Mutating a minibinder against an FR47-like protein

The target was an FR47-like protein from Peptoniphilus: MVEGKITRMEKLSLKDAYEFQNWGQYENPLLRDYNFIEDKNFLIKNWYQEKTKNRYNEYWTIFANQKPVGFISFKKINKIFSSAVLGLAIGAKYNNLGYGQDALKTMADYYFKERGLKKITLKVAAYNKKAIHIYEKIGFKKVSKGLMFLEKDFYQYGQGQGFVKILGKKLMLYIVMKLER

The starting binder was: MDEELEIVFEIAEELIEKLEENGYFDMFRKLQRQKRSIERKAKGGEEIDDEDLSALIDLLLEAQKILQ

Computed backbone of the complex, before any changes:
Amino acid sequence: MVEGKITRMEKLSLKDAYEFQNWGQYENPLLRDYNFIEDKNFLIKNWYQEKTKNRYNEYWTIFANQKPVGFISFKKINKIFSSAVLGLAIGAKYNNLGYGQDALKTMADYYFKERGLKKITLKVAAYNKKAIHIYEKIGFKKVSKGLMFLEKDFYQYGQGQGFVKILGKKLMLYIVMKLER
Amino acid sequence: MDEELEIVFEIAEELIEKLEENGYFDMFRKLQRQKRSIERKAKGGEEIDDEDLSALIDLLLEAQKILQ
């Protein structure tokens, strides 16, 4: 258990995962990767097993007011380079309450200080200005950019800055950010 | 030059620099050559065909994977 100012983190449990289906959905379809879409018990159990089977991927439930409001992960933990890849998802109805910022700051400090990490990296869609601002406030710095294919189901939503059309396909611009200590 | 193509060129240039810095010289040369070819066509007012752009994108995505 790791405690922040307004959040508490515990290792992800199956009991917690069953509550994630109650988070609602973000109104912006381009943020659907932050939604929890598993809506049947066997799908939720499969999701949990996939997330927890790899010993180099550590998942934590974020609690606020005794409710599971999100999860935070440290993936591809590398003991040689003392690095990990961050994942963070806050349920839609708990958004904009400072839970993501508190959880990330708390867990980054824990992993640097108690677990010996020296570097945390993340990828964030270039259009997600709020998330980028929060990461910068915590001390993450932009280090590179990249492109990835957008799934065909989302082509009608990917317009304007941060998207590239080529050969009837769309690519999404993402930013790589890094926190070092 | 097209705004979308400018984004692709900006990313490719960063990757080219990193590929050279990290000793991935074969990939460095392939990506640099393709980017220069397309830049030359764009400056000369030539049409950039779909296969040229697809090849550039494929090389760019491969470079991203190598440098991960």

Every structure and verdict on binding below was computed, not measured.

Trial 1 made the binder mutations E10→D and Q68→S. Predicted affinity turned out about the same as for the parent, meaning the best design so far. In helix 1, E10 had formed a salt bridge with target K145, which D10 only grazed. Terminal Q68 had brushed target K123, while S68 made no lasting contact. Neither mutation was kept.

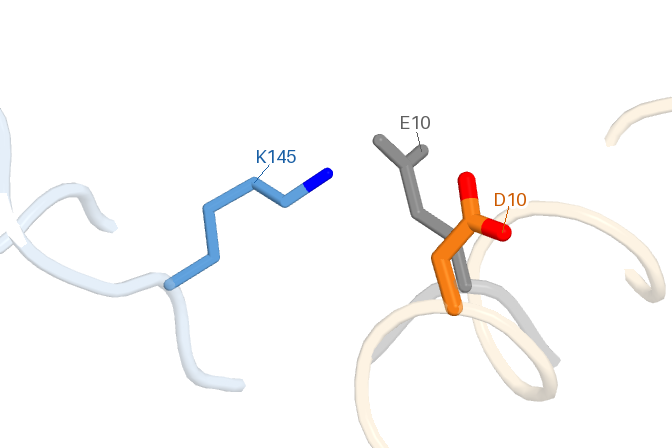
E10→D beside target K145, with the old side chain gray, the new one orange and target residues blue. Only one of the repeated predictions is pictured each time, with dashes for its possible hydrogen bonds; the discussion ignores those that don't recur across predictions.

Trial 2 introduced I11→V and E14→V in helix 1, and the binder was predicted to bind more tightly. V11 preserved the contacts with target K145, G146 and L147. V14 rested against target S144 and K145, which E14 had hardly reached, suggesting that compact nonpolar groups suited this strand. Binder K18 and Q68 gained hydrogen bonds to the target's V143 backbone and K76, respectively, although L60 left target L147. This variant became the parent.

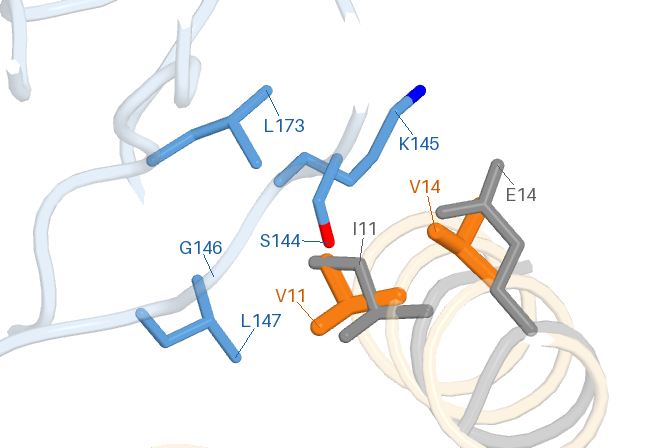
I11→V and E14→V along target S144 to L147.

Trial 3 combined V8→Y in helix 1 with L53→V in helix 3. This form was predicted to grip far less tightly, and could not be placed reliably on the target. V8 had skimmed target L147, V164 and I166, while L53 had leaned on I166 and L167. Tyrosine may have crowded this hydrophobic patch, or valine fallen short of it. The parent stayed.

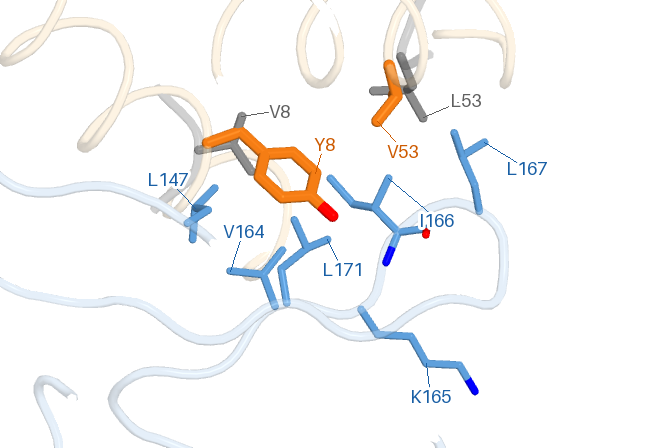
V8→Y and L53→V overlaid on the parent's pose, near target V164, I166 and L167.

Trial 4 made E4→D alone, and the modeled complex suggested much tighter binding. Near the start of helix 1, E4 had touched target V164 and K165 and hydrogen-bonded to the K165 backbone. D4 kept only V164, but binder V8 now met target I166 and L60 regained L147. The shorter acid may have let both helices settle against the hydrophobic surface, outweighing the lost bond. D4 was carried forward.

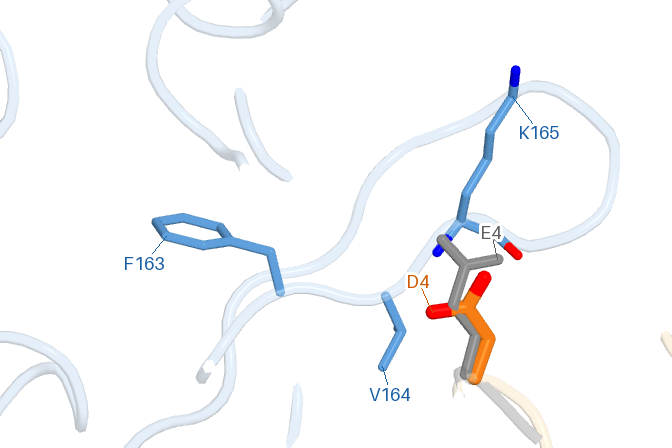
E4→D beside target F163, V164 and K165.

Trial 5 tested K18→D in helix 1. Computationally, it bound less well than the parent. The hydrogen bond to the target's V143 backbone gave way to one with S144, and binder Q68 lost its bond to K76. A short acid may suit this spot less than a long basic side chain, so K18 remained.

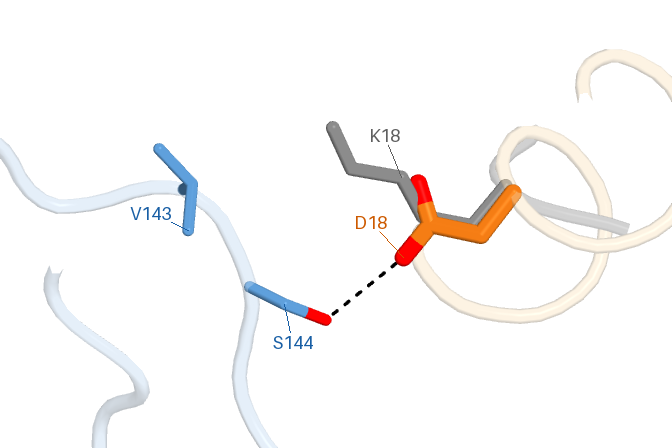
K18→D beside target V143 and S144.

Trial 6 brought together D4→P, V14→E, K18→R and D50→E, and was flagged for a large predicted affinity loss. P4 nearly lost target V164, while binder V8, L53 and Q68 lost I166, L167 and K76, respectively. E14 and R18 formed hydrogen bonds to the target's K145 backbone and S144, and E50 in helix 3 kept L167. The new bonds apparently could not offset the poorer hydrophobic packing, and the set was discarded.

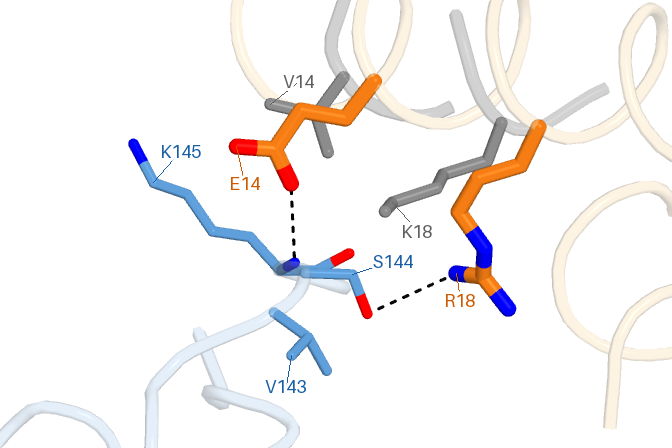
V14→E and K18→R beside target V143, S144 and K145.

Trial 7 changed only L60→R in helix 3. Predicted affinity came out far lower, with no dependable binding arrangement. L60 had lain against target L147, and a long, charged side chain was probably a poor partner for that leucine. The parent kept L60.

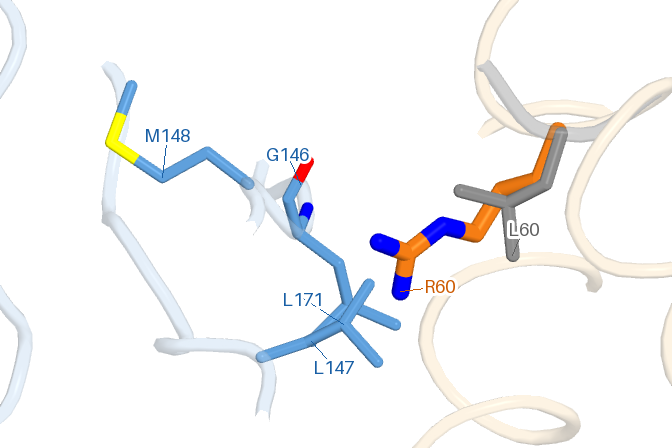
L60→R overlaid on the parent's pose, near target G146, L147 and M148.

Trial 8 paired V11→W with L61→A, after which the binder was expected to bind far more loosely. Its position on the target became uncertain. V11 had fitted against target K145 to L147, and L61 in helix 3 against F149. Tryptophan may have been too bulky for the strand, or alanine too small to cover the aromatic ring. Both were dropped.

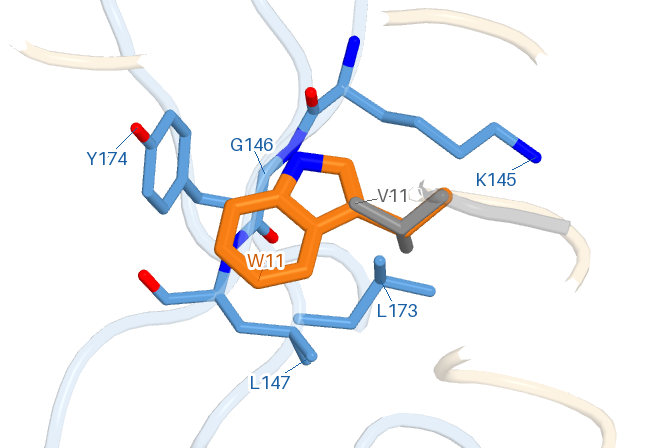
V11→W overlaid on the parent's pose, near target K145, G146 and L147.

Trial 9 made D4→H and L15→A in helix 1. This form had a much weaker predicted grip and no trustworthy placement. D4 had contacted target V164, whereas L15 had only brushed S144 and K145. Losing the acid or the leucine's support of the binder's fold could have mattered, but the contacts did not settle it. The parent stood.

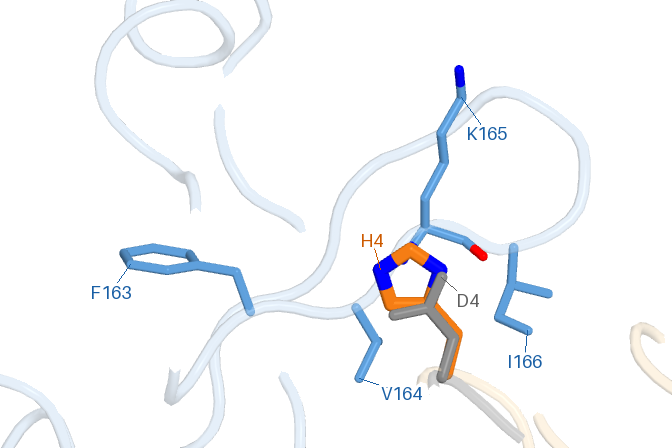
D4→H overlaid on the parent's pose, near target V164 and K165.

Trial 10 tried I7→F in helix 1 and L61→I. Modeling suggested far looser binding and gave no credible complex. I7 had sat against target V164 and L61 against F149. Both replacements were still hydrophobic, so shape was the likelier problem, whether from the added ring or the shifted branch. Neither was retained.

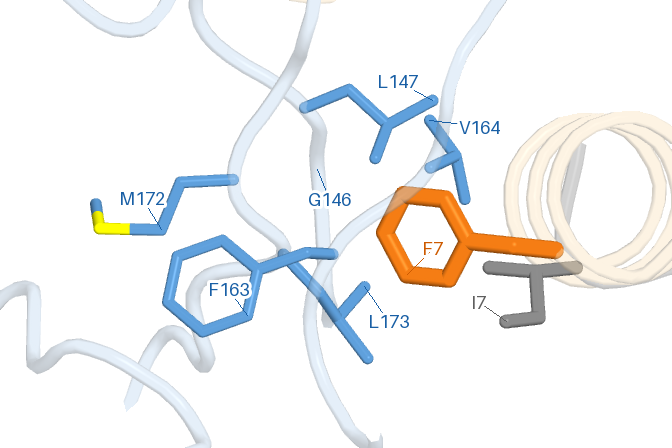
I7→F overlaid on the parent's pose, near target L147, F163 and V164.

Trial 11 joined L15→F to L53→N. In the computation, it bound far less favorably than the parent, and in a different orientation. F15 moved from the fringe of target S144 and K145 onto V164, while N53 left L167 and only skirted S144 and K145. A polar residue at 53 may have released a hydrophobic anchor, though F15 could also have driven the shift. The variant was set aside.

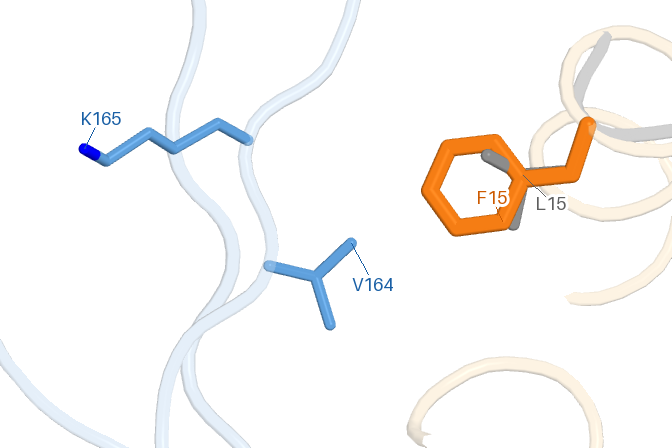
L15→F near target V164 and K165, with the old binder laid onto the new pose.

Trial 12 combined E10→D, K18→R, Q32→K and L61→F, and was flagged for a predicted affinity gain. Where L61 had met only target F149, F61 spread across L147, M148, F149 and L171, plausibly filling that hydrophobic patch better. D10 formed a salt bridge with target K145, unlike in trial 1, so that pairing seemed to depend on context. R18 lost the bond to target V143, Q68 lost K76, and position 32 in helix 2 remained off the interface. No mutation could be credited alone, and all four entered the parent.

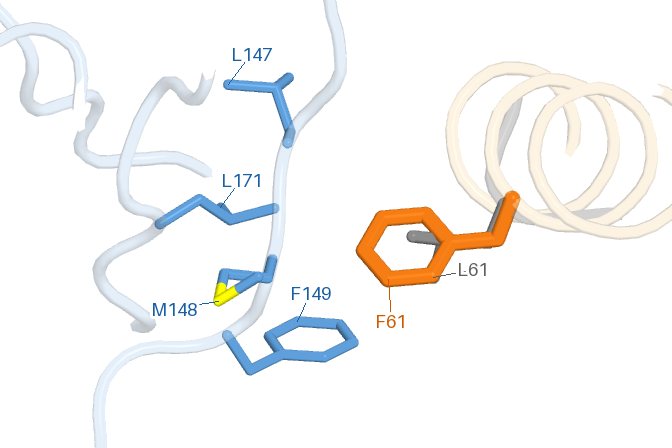
L61→F beside target L147, M148, F149 and L171.

Trial 13 made L15→I, L53→F, S54→V and F61→N. Affinity was predicted to fall. N61 traded the ring's broad packing for a hydrogen bond to target Y174, probably a poor exchange. F53 added target L171, V54 reached F149 and K169, and I15 stayed peripheral. Elsewhere, gains such as binder I48 meeting target L167 came with losses such as V14 leaving S144. The parent was unchanged.

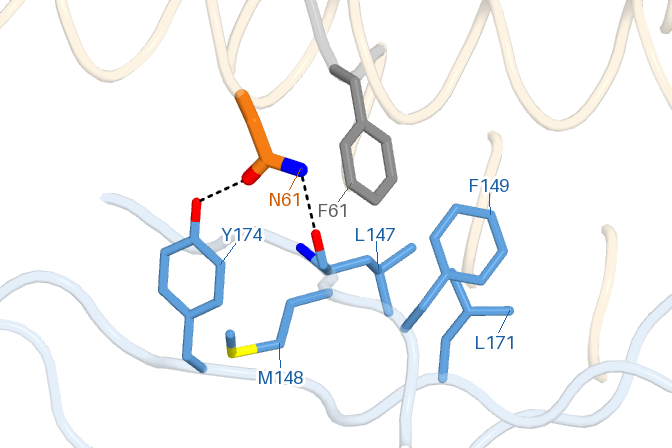
F61→N beside target L147, F149, L171 and Y174.

Trial 14 introduced L53→N and F61→L, leaving the binder predicted to bind much more loosely, without a reliable docked structure. L53 had covered target I166 and L167, and F61 the patch around F149. Earlier parents had tolerated L61, so suspicion fell mainly on the polar N53. Neither was adopted.

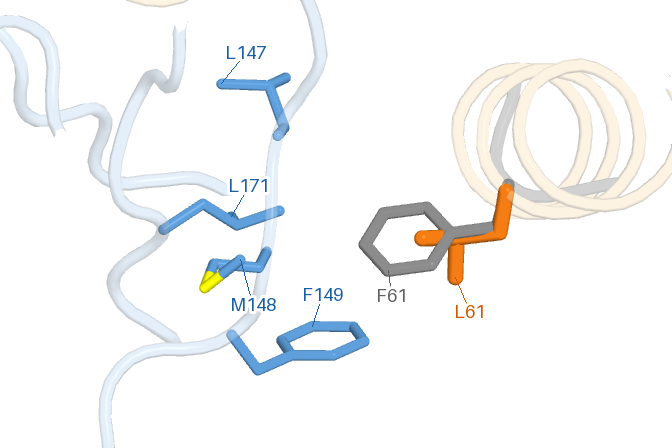
F61→L overlaid on the parent's pose, near target L147, M148, F149 and L171.

Trial 15 carried I7→P, D10→A, R18→I and F61→A. This form was modeled as gripping far less tightly, and its placement was unresolved. Proline could have distorted helix 1 where I7 met target V164. The alanines removed the charge paired with target K145 and the ring covering F149, while R18 had had little contact to lose. The parent was retained.

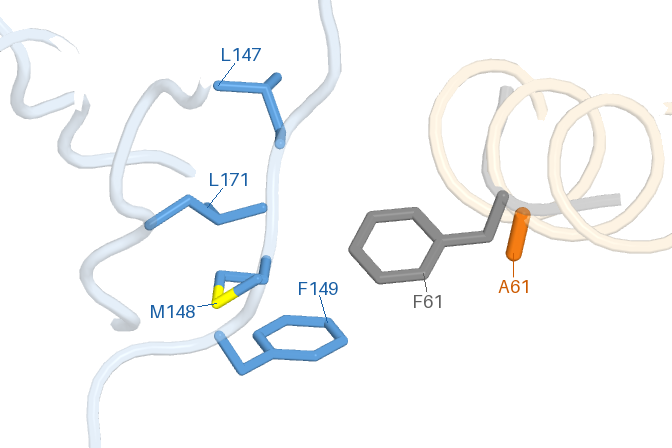
F61→A overlaid on the parent's pose, near target L147, M148, F149 and L171.

Trial 16 made V11→L, L15→W, R18→I and Q64→M. The model pointed to far weaker binding, with no convincing fit. L11 and W15 may have crowded the target strand around K145, and R18 had been marginal. In helix 3, Q64 had touched target G146 and hydrogen-bonded to the L147 backbone and Y174, bonds that methionine is poorly equipped to replace. All four were discarded.

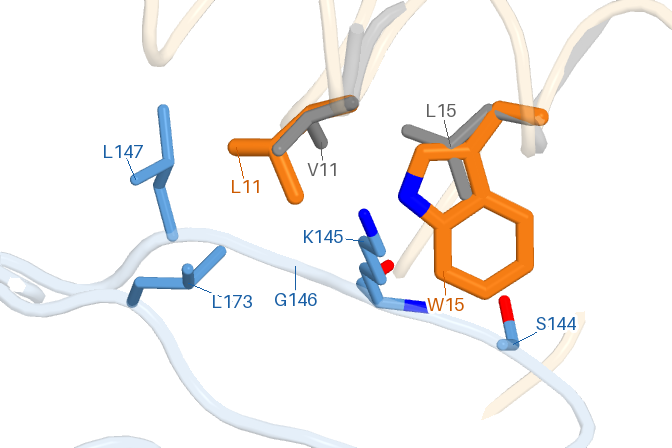
V11→L and L15→W overlaid on the parent's pose, near target S144 to L147.

The best design came from trial 12 and carried E4→D, E10→D, I11→V, E14→V, K18→R, Q32→K and L61→F. Its interface was modeled with confidence, and its predicted binding was far stronger than at the start: MDEDLEIVFDVAEVLIERLEENGYFDMFRKLKRQKRSIERKAKGGEEIDDEDLSALIDLLFEAQKILQ

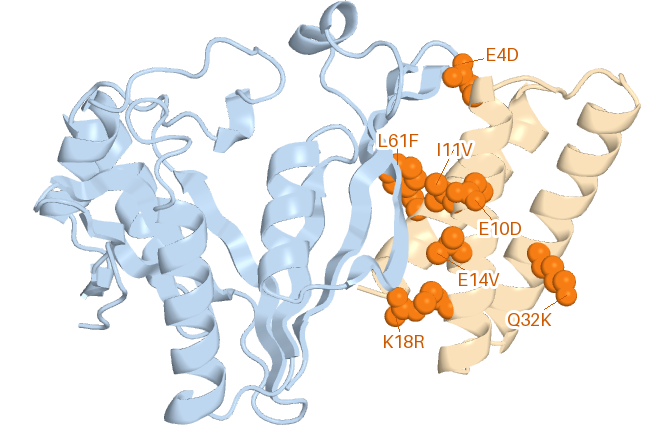
The final complex, with the target pale blue, the binder pale orange and mutated side chains as orange spheres.

Overall, the predictions favored close hydrophobic packing from helices 1 and 3 against the target's strands. Helix 1 did best with a short acid at 4 beside target V164 and K165, compact nonpolar residues at 7, 8, 11 and 14, and an acid at 10 facing K145. Helix 3 did best with L53 and I57 on target I166, D50 and L53 by L167, leucine at 60 on L147, an aromatic ring at 61 by F149, and Q64 bonding to the L147 backbone and Y174.

The predictions argued against arginine at 60 and aspartate at 18, each tested alone. Less certainly, since these came in combinations, they disfavored bulky rings or proline along the binding face of helix 1, and small or polar residues at 53 and 61. Extra hydrogen bonds did not appear to repay lost hydrophobic fit.